# Editing a nanobody against a DUF493 protein

An isoleucine near the C-terminus of the target, a DUF493 domain-containing protein from a Flavobacteriales bacterium, touches all three binding loops (CDRs) of the starting nanobody.

Target sequence: MDKYKGLKEKLSKQEFPCKYMFKFIITQAKLVELNPYFKDAQIKTKPSSKGTYISFTAVVIAVSADEIIERYKSLSHIEGLISL

Starting binder: QVQLVESGGGSVQAGGSLRLSCAASGNVSRLVLMGWFRQGPGKEREGVASIIIPLGRTYYTDSVKGRFTISQDNAKNTIYLQMNSLKPEDTAMYFCAGAVRLIGLSLSVEQYDYWGRGTQVTVSS

Computed backbone of the complex, before any changes:
């Protein structure tokens, strides 16, 4: 089973190019692993109530569903990453 | 390494209730997602319920909504599945699963890194 199947179905309804929002929950210690993947994006971060987790939002201009899926695939090695 | 051990399975008549438990041990601080899956005779393993550990956010497959409740006790590194209004079609081997990341669907088998050995639930009419 392709773990990106549901996301691919959602994106098949999307017109491109579009603004796409990546939203992650991750530990502060792991934040440095995420930044290089979003150098050209509008990034916002927000600490959780205790500061253990960071809400990371990155808005990019995506030209296709495949671009978005490939971005998720490139992040799949990061332990502790929660995609919302 | 994470180990997951299920308990609480058994036989019950339709309309009855069971509560499953899954205790996690080992390097449990790595887990951000846990869930329950089931596999009936001759069927593929399917997601039942999941919980994002740090957020407490829960997800359910449609056929169990309103009848099953997933919950967690983080002090004991344990999740539960309260199964009410059981039906014969709920008969299956129930598996606990855990993951160190969530990218994709939380009820998808491919999302999970660690699996328990399963506990049988049998619902008779």
């Amino acid at each position: 089973m392709d773990k990106y199947k549901g996301l691919k179905e959602k994106l098949s309804k999307q017109e491109f190019p579009c603004k796409y929002m990546f939203k992650f929950i991750i530990t502060q210690a792991k934040l440095v692993e995420l930044n290089p993947y979003f150098k050209d994006a509008q990034i916002k971060t927000k600490p959780s109530s205790k500061g253990t987790y960071i809400s990371f939002t990155a808005v990019v201009i995506a030209v296709s569903a495949d671009e978005i899926i490939e971005r998720y695939k490139s992040l799949s090695h990061i332990e502790g990453l929660i995609s919302l | 390494q994470v180990q997951l051990v299920e308990s609480g399975g058994g036989s019950v008549q339709a309309g009855g209730s069971l509560r499953l438990s899954c205790a996690a041990s080992g390097n449990v601080s790595r887990l951000v997602l846990m869930g329950w899956f089931r596999q009936g005779p001759g069927k593929e393993r399917e997601g039942v319920a999941s919980i994002i550990i740090p957020l407490g956010r829960t997800y359910y497959t449609d056929s169990v909504k309103g009848r099953f409740t997933i919950s967690q006790d983080n002090a004991k590194n344990t999740i539960y599945l309260q199964m009410n209004s059981l039906k014969p079609e709920d008969t299956a081997m129930y598996f606990c699963a855990g993951a160190v990341r969530l990218i994709g669907l939380s009820l998808s088998v491919e999302q999970y890194d660690y699996w328990g050995r399963g506990t049988q639930v049998t619902v008779s009419s």

All structures and binding changes here are computed, and none has been measured. Numbering is sequential along each chain, not an antibody scheme. Edited residues and those numbered 100 or above are the binder's, and their contact partners are the target's. Edits lie in CDR3 unless noted. Each design modifies the working design, the best so far.

## Design 1

Problem: Valine replaces Pro54 (CDR2), glycine Leu102, and proline Gly104. Pro54 touches Tyr53 and Ile82, Leu102 touches Ile82 and pairs with the Leu81 and Ser83 backbone, and Gly104 has no steady partner. Is this variant predicted to bind better?

Solution: No, predicted worse. The backbone pairing survives and Pro104 gains contacts, but positions 54 and 102 leave Ile82, while Ile103 leaves Tyr72 and Leu81. Lost hydrophobic packing may be responsible.

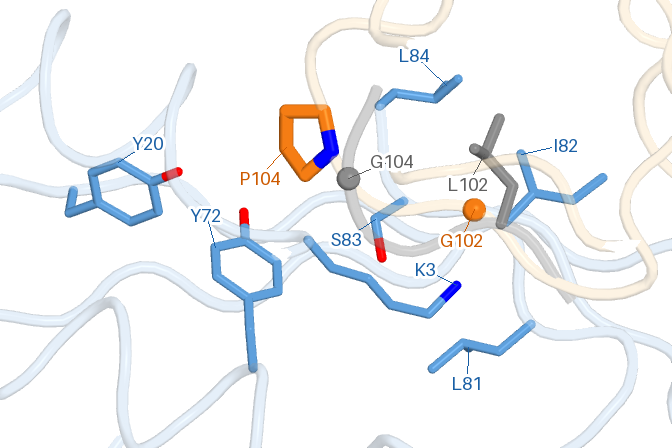
Glycine in place of Leu102 and proline in place of Gly104 near Ile82 and Ser83, with old side chains gray, new ones orange and target residues blue. Dashes in these pictures mark polar contacts in a single prediction; some don't hold up in repeat predictions, and the text doesn't count them.

## Design 2

Problem: Ile103 rests against Tyr72, Leu75 and Leu81. How does leucine in its place affect affinity?

Solution: No discernible effect is predicted, so isoleucine stays. Leucine keeps those partners and adds Ser76, suggesting that either isomer fits this largely hydrophobic patch.

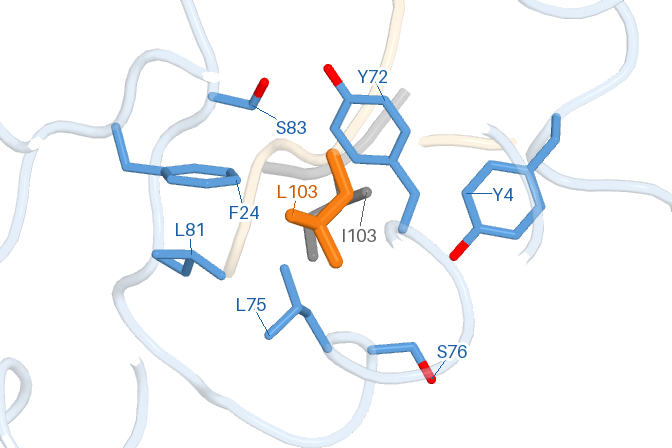
Leucine in place of Ile103, beside Tyr72, Leu75 and Leu81.

## Design 3

Problem: Arg101 touches Ser76 and hydrogen-bonds to the Ser76 and Ile78 backbone. Any binding benefit from asparagine in its place?

Solution: Yes, a predicted benefit, and the edit is kept. Asn101 preserves the bonds and meets Leu81, while Ile103 gains Tyr4. A short amide probably makes these bonds with less flexibility to lose.

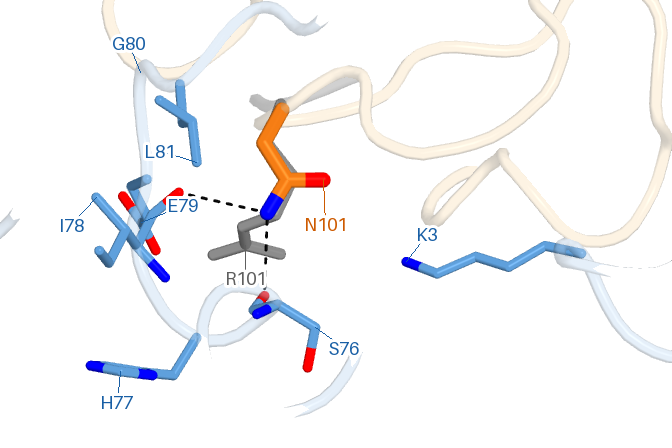
Asparagine in place of Arg101, beside Ser76, Ile78 and Leu81.

## Design 4

Problem: Leucine replaces Ile103, now touching Tyr4, Tyr72 and Leu81, and aspartate replaces Glu110, touching Met1 and Lys3. Is this the better predicted binder?

Solution: Yes, predicted better, and both edits carry forward. Leu103 meets Leu75, Ser76 and Leu81. Asp110 hydrogen-bonds to the Lys3 backbone despite approaching negatively charged Asp2. Leucine alone was neutral earlier, so aspartate or the combination may explain the gain.

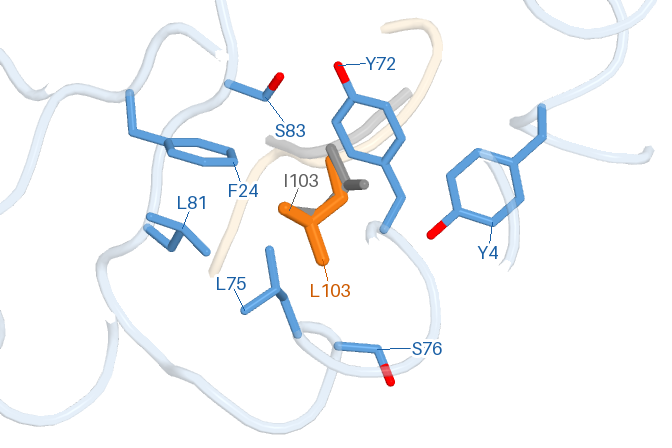
Leucine in place of Ile103, beside Leu75, Ser76 and Leu81.

## Design 5

Problem: Asn101 bonds to the Ser76 and Ile78 backbone. What does aspartate in its place do to affinity?

Solution: Predicted affinity decreases sharply. Asp101 forms a salt bridge with Lys3 but loses both bonds, probably because a carboxylate cannot donate hydrogen bonds to backbone carbonyls.

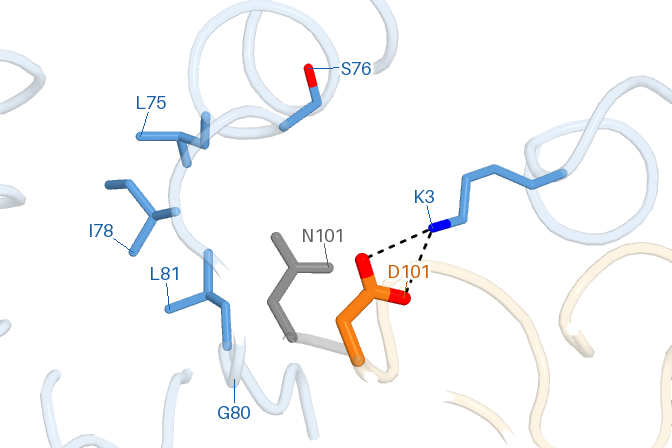
Aspartate in place of Asn101, near Lys3, Ser76 and Ile78.

## Design 6

Problem: Threonine replaces Asn101, the partner of Ser76, Ile78 and Leu81, and glutamine replaces Gly104, which grazes Lys3 and Tyr4. Any binding benefit?

Solution: None. The pair is a large predicted liability. Both new residues merely brush the target. Losing the asparagine's hydrogen bonds is a plausible cause, though glutamine may contribute.

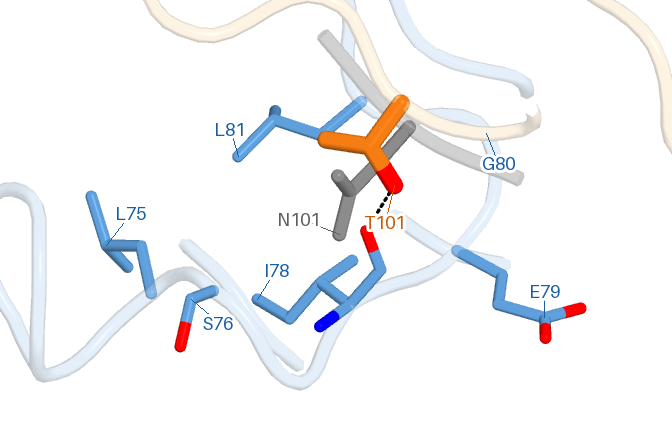
Threonine in place of Asn101, near Ser76, Ile78 and Leu81.

## Design 7

Problem: Tryptophan replaces Asp110, which lies along Met1 to Lys3, and isoleucine replaces Gln111, which touches Lys3. Is better binding predicted?

Solution: No, predicted far worse. Packing persists, but position 110 and Leu105 lose their hydrogen bonds to the Lys3 backbone. The target's N-terminus seems to prefer polar partners.

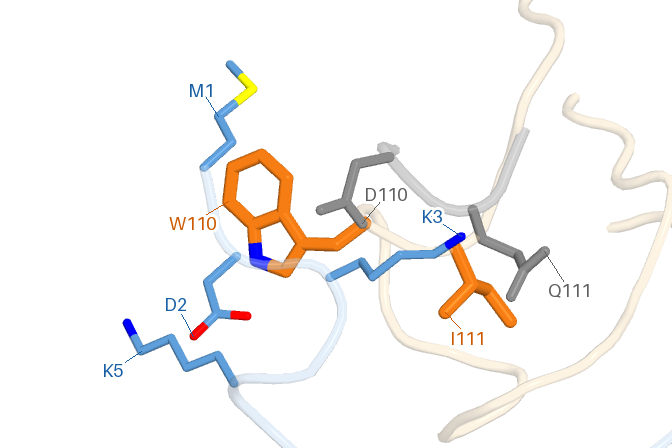
Tryptophan and isoleucine in place of Asp110 and Gln111, near Met1, Asp2 and Lys3.

## Design 8

Problem: Glycine replaces Leu103, seated against Leu75, Ser76 and Leu81, and phenylalanine replaces Gly104, near Lys3 and Tyr4. How does affinity respond?

Solution: Predicted affinity falls steeply. The complex cannot be modelled reliably, so contacts offer no explanation.

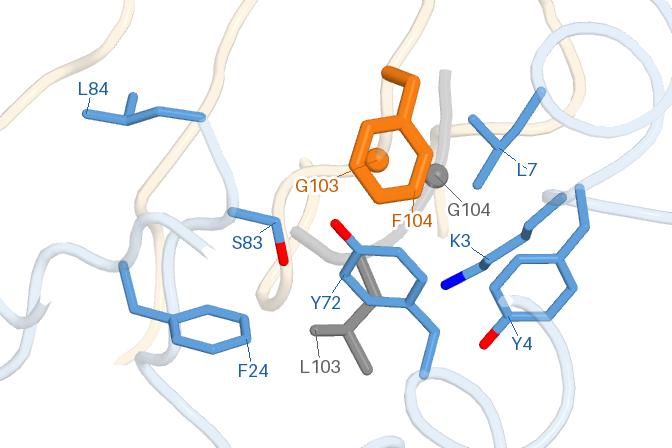
Glycine and phenylalanine in place of Leu103 and Gly104, with Tyr4, Phe24 and Tyr72.

## Design 9

Problem: Any benefit from phenylalanine in place of Asn101, which holds the Ser76 and Ile78 backbone?

Solution: None. It is a major predicted liability. The ring only skims the site, and a new salt bridge from Asp113 to Lys3 apparently cannot offset the missing hydrogen bonds.

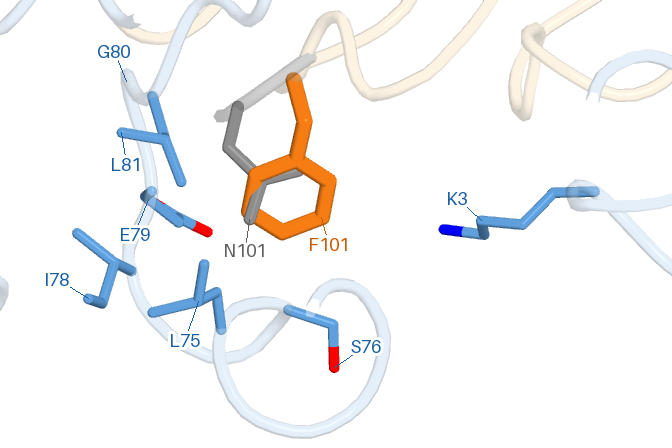
Phenylalanine in place of Asn101, near Ser76, Ile78 and Leu81.

## Design 10

Problem: Leu103 contacts Leu75, Ser76 and Leu81. Is phenylalanine in its place predicted to bind better?

Solution: No, predicted much worse. The ring keeps those partners and adds Tyr4, Phe24 and Tyr72. The contacts do not explain the loss, although crowding is possible.

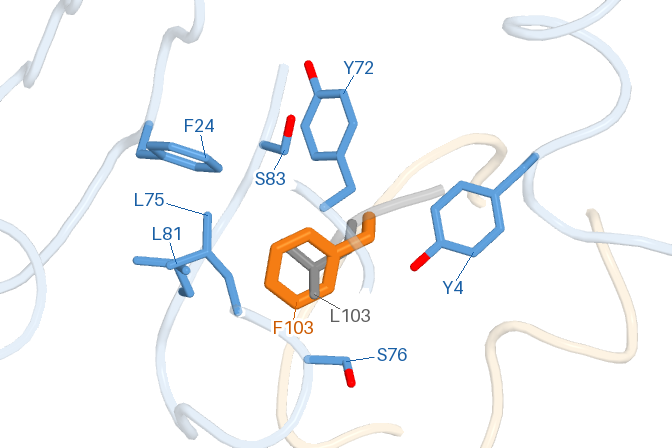
Phenylalanine in place of Leu103, among Tyr4, Phe24 and Tyr72.

## Design 11

Problem: Glutamine replaces Leu102, which leans on Ile82, and proline replaces Leu105, whose backbone bonds to that of Lys3. What is the effect on affinity?

Solution: Predicted affinity decreases. Gln102 trades Ile82 packing for a hydrogen bond to the Ser83 backbone. Pro105 touches Lys3 without bonding, plausibly because proline lacks a backbone NH. Either edit could be responsible.

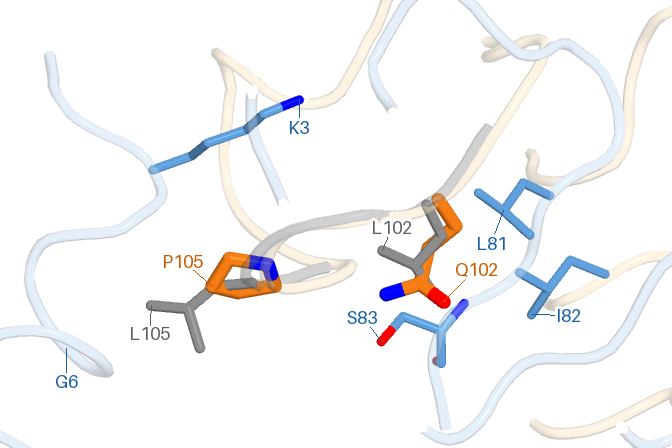
Glutamine and proline in place of Leu102 and Leu105, near Lys3, Ile82 and Ser83.

## Design 12

Problem: Leucine replaces Pro54 (CDR2), against Tyr53 and Ile82, and proline replaces Leu103, against Leu75, Ser76 and Leu81. Any binding benefit?

Solution: None, and the predicted penalty is large. No dependable binding geometry emerges, leaving the cause unresolved.

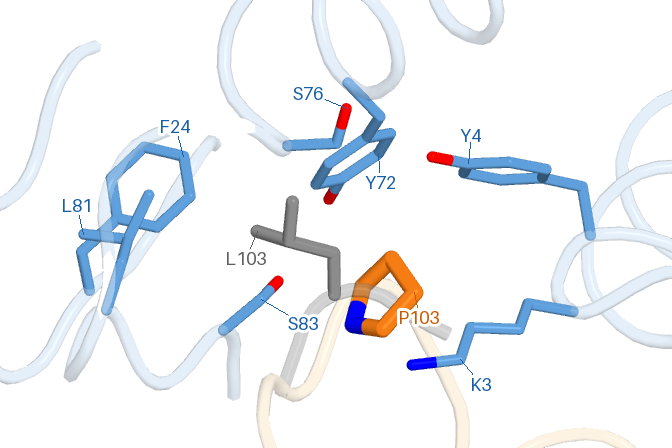
Proline in place of Leu103, with Tyr72, Ser76 and Leu81.

## Design 13

Problem: Glutamine replaces Ile52 (CDR2), which touches Ile82. Phenylalanine replaces Ser108, which touches Lys3 and bonds to the Met1 backbone. Is this variant predicted to be better?

Solution: No, predicted far worse. Gln52 scarcely reaches Ile82, Pro54 loses its packing, and Phe108 spreads over the N-terminus without the serine's bond. Both regions may contribute.

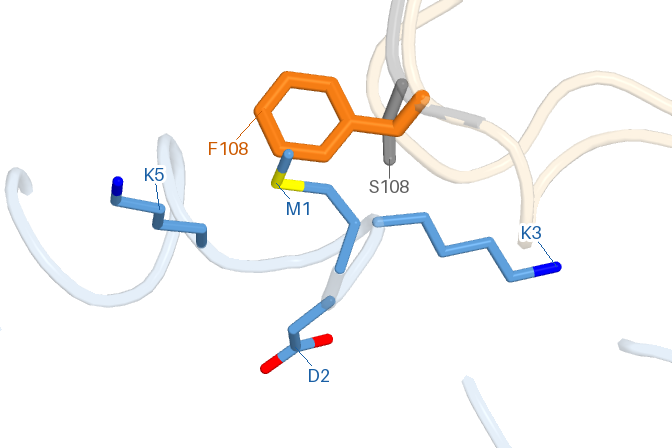
Phenylalanine in place of Ser108, beside Met1, Asp2, Lys3 and Lys5.

## Design 14

Problem: Tyrosine replaces Arg30 (CDR1), salt-bridged to Glu79, and lysine replaces Leu102, resting on Ile82. How does affinity change?

Solution: Predicted affinity is about the same, and neither edit is kept. Tyr30 meets target Lys30, Glu79 and Gly80. Lys102 leaves Ile82 but retains the backbone pairing and adds a bond to Ser83. Gains may balance losses.

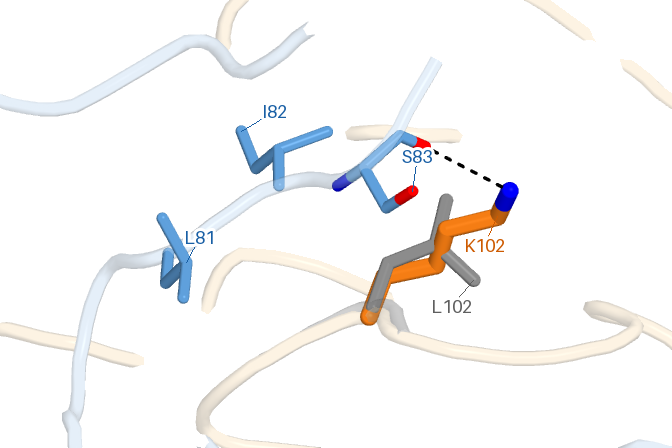
Lysine in place of Leu102, beside Leu81, Ile82 and Ser83.

## Design 15

Problem: Tyrosine replaces Leu105, glutamine Asp110, and glutamate Gln111. All three old residues contact Lys3, and Asp110 also touches Met1 and Asp2. Any binding benefit?

Solution: Yes, a predicted benefit, and this becomes the working design. Tyr105 keeps the backbone bond, Gln110 bonds to the Met1 and Lys3 backbone, and Glu111 forms a salt bridge with Lys3. Moving negative charge away from Asp2 probably helps, though no edit is tested alone.

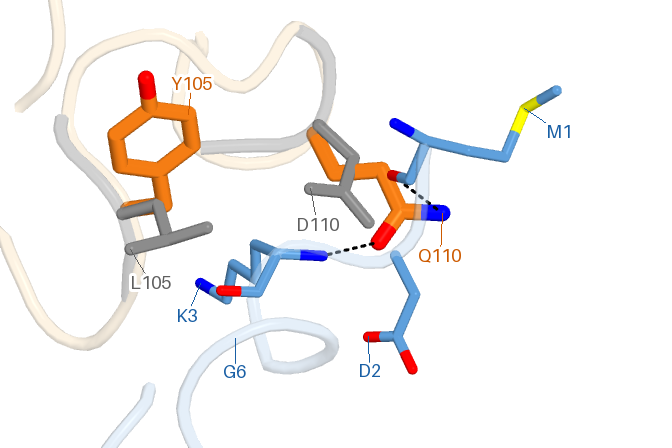
Glutamine and tyrosine in place of Asp110 and Leu105, near Met1, Asp2 and Lys3.

## Design 16

Problem: Glu111 lies against Lys3 and pairs with its charge. Is aspartate in its place predicted to bind better?

Solution: No, predicted far worse. The salt bridge survives, but the packing goes, as do the hydrogen bonds from Tyr105 and Ser108. The shorter side chain may pull this region out of alignment.

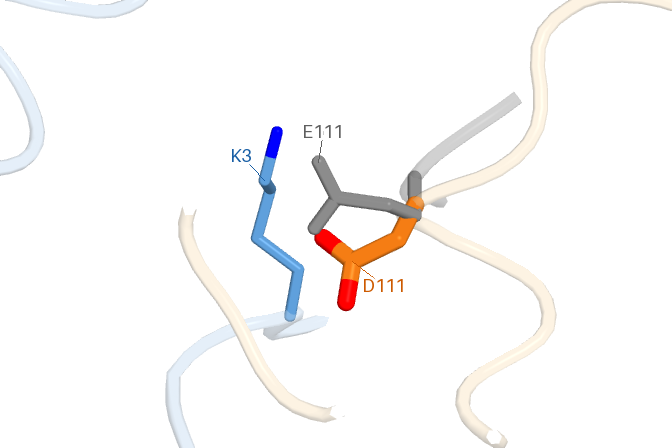
Aspartate in place of Glu111, beside Lys3.

## What the predictions favor

Design 15 is the overall best, predicted to bind far better than the start. It carries Asn101, Leu103, Tyr105, Gln110 and Glu111.

Final binder: QVQLVESGGGSVQAGGSLRLSCAASGNVSRLVLMGWFRQGPGKEREGVASIIIPLGRTYYTDSVKGRFTISQDNAKNTIYLQMNSLKPEDTAMYFCAGAVNLLGYSLSVQEYDYWGRGTQVTVSS

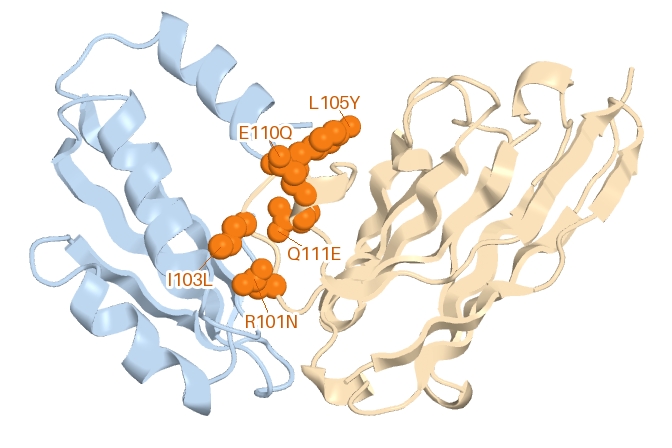
The final complex, with the target pale blue, the binder pale orange and changed side chains as orange spheres.

Along the target's C-terminal stretch, the predictions favor backbone pairing through binder positions 100 and 102, with nonpolar Val32, Ile52 and Pro54 around target Ile82. Position 101 does best with a short amide that donates hydrogen bonds, and 103 with leucine or isoleucine. At the target's N-terminus, the favored combination is small, polar Ser108, neutral Gln110, long, acidic Glu111 and a backbone free to bond at 105.

The predictions argue against aspartate or phenylalanine at 101, phenylalanine at 103 and aspartate at 111. Combined edits also caution against glycine or proline at 103, proline at 105, replacing Gly104, and bulky aromatics at 108 or 110.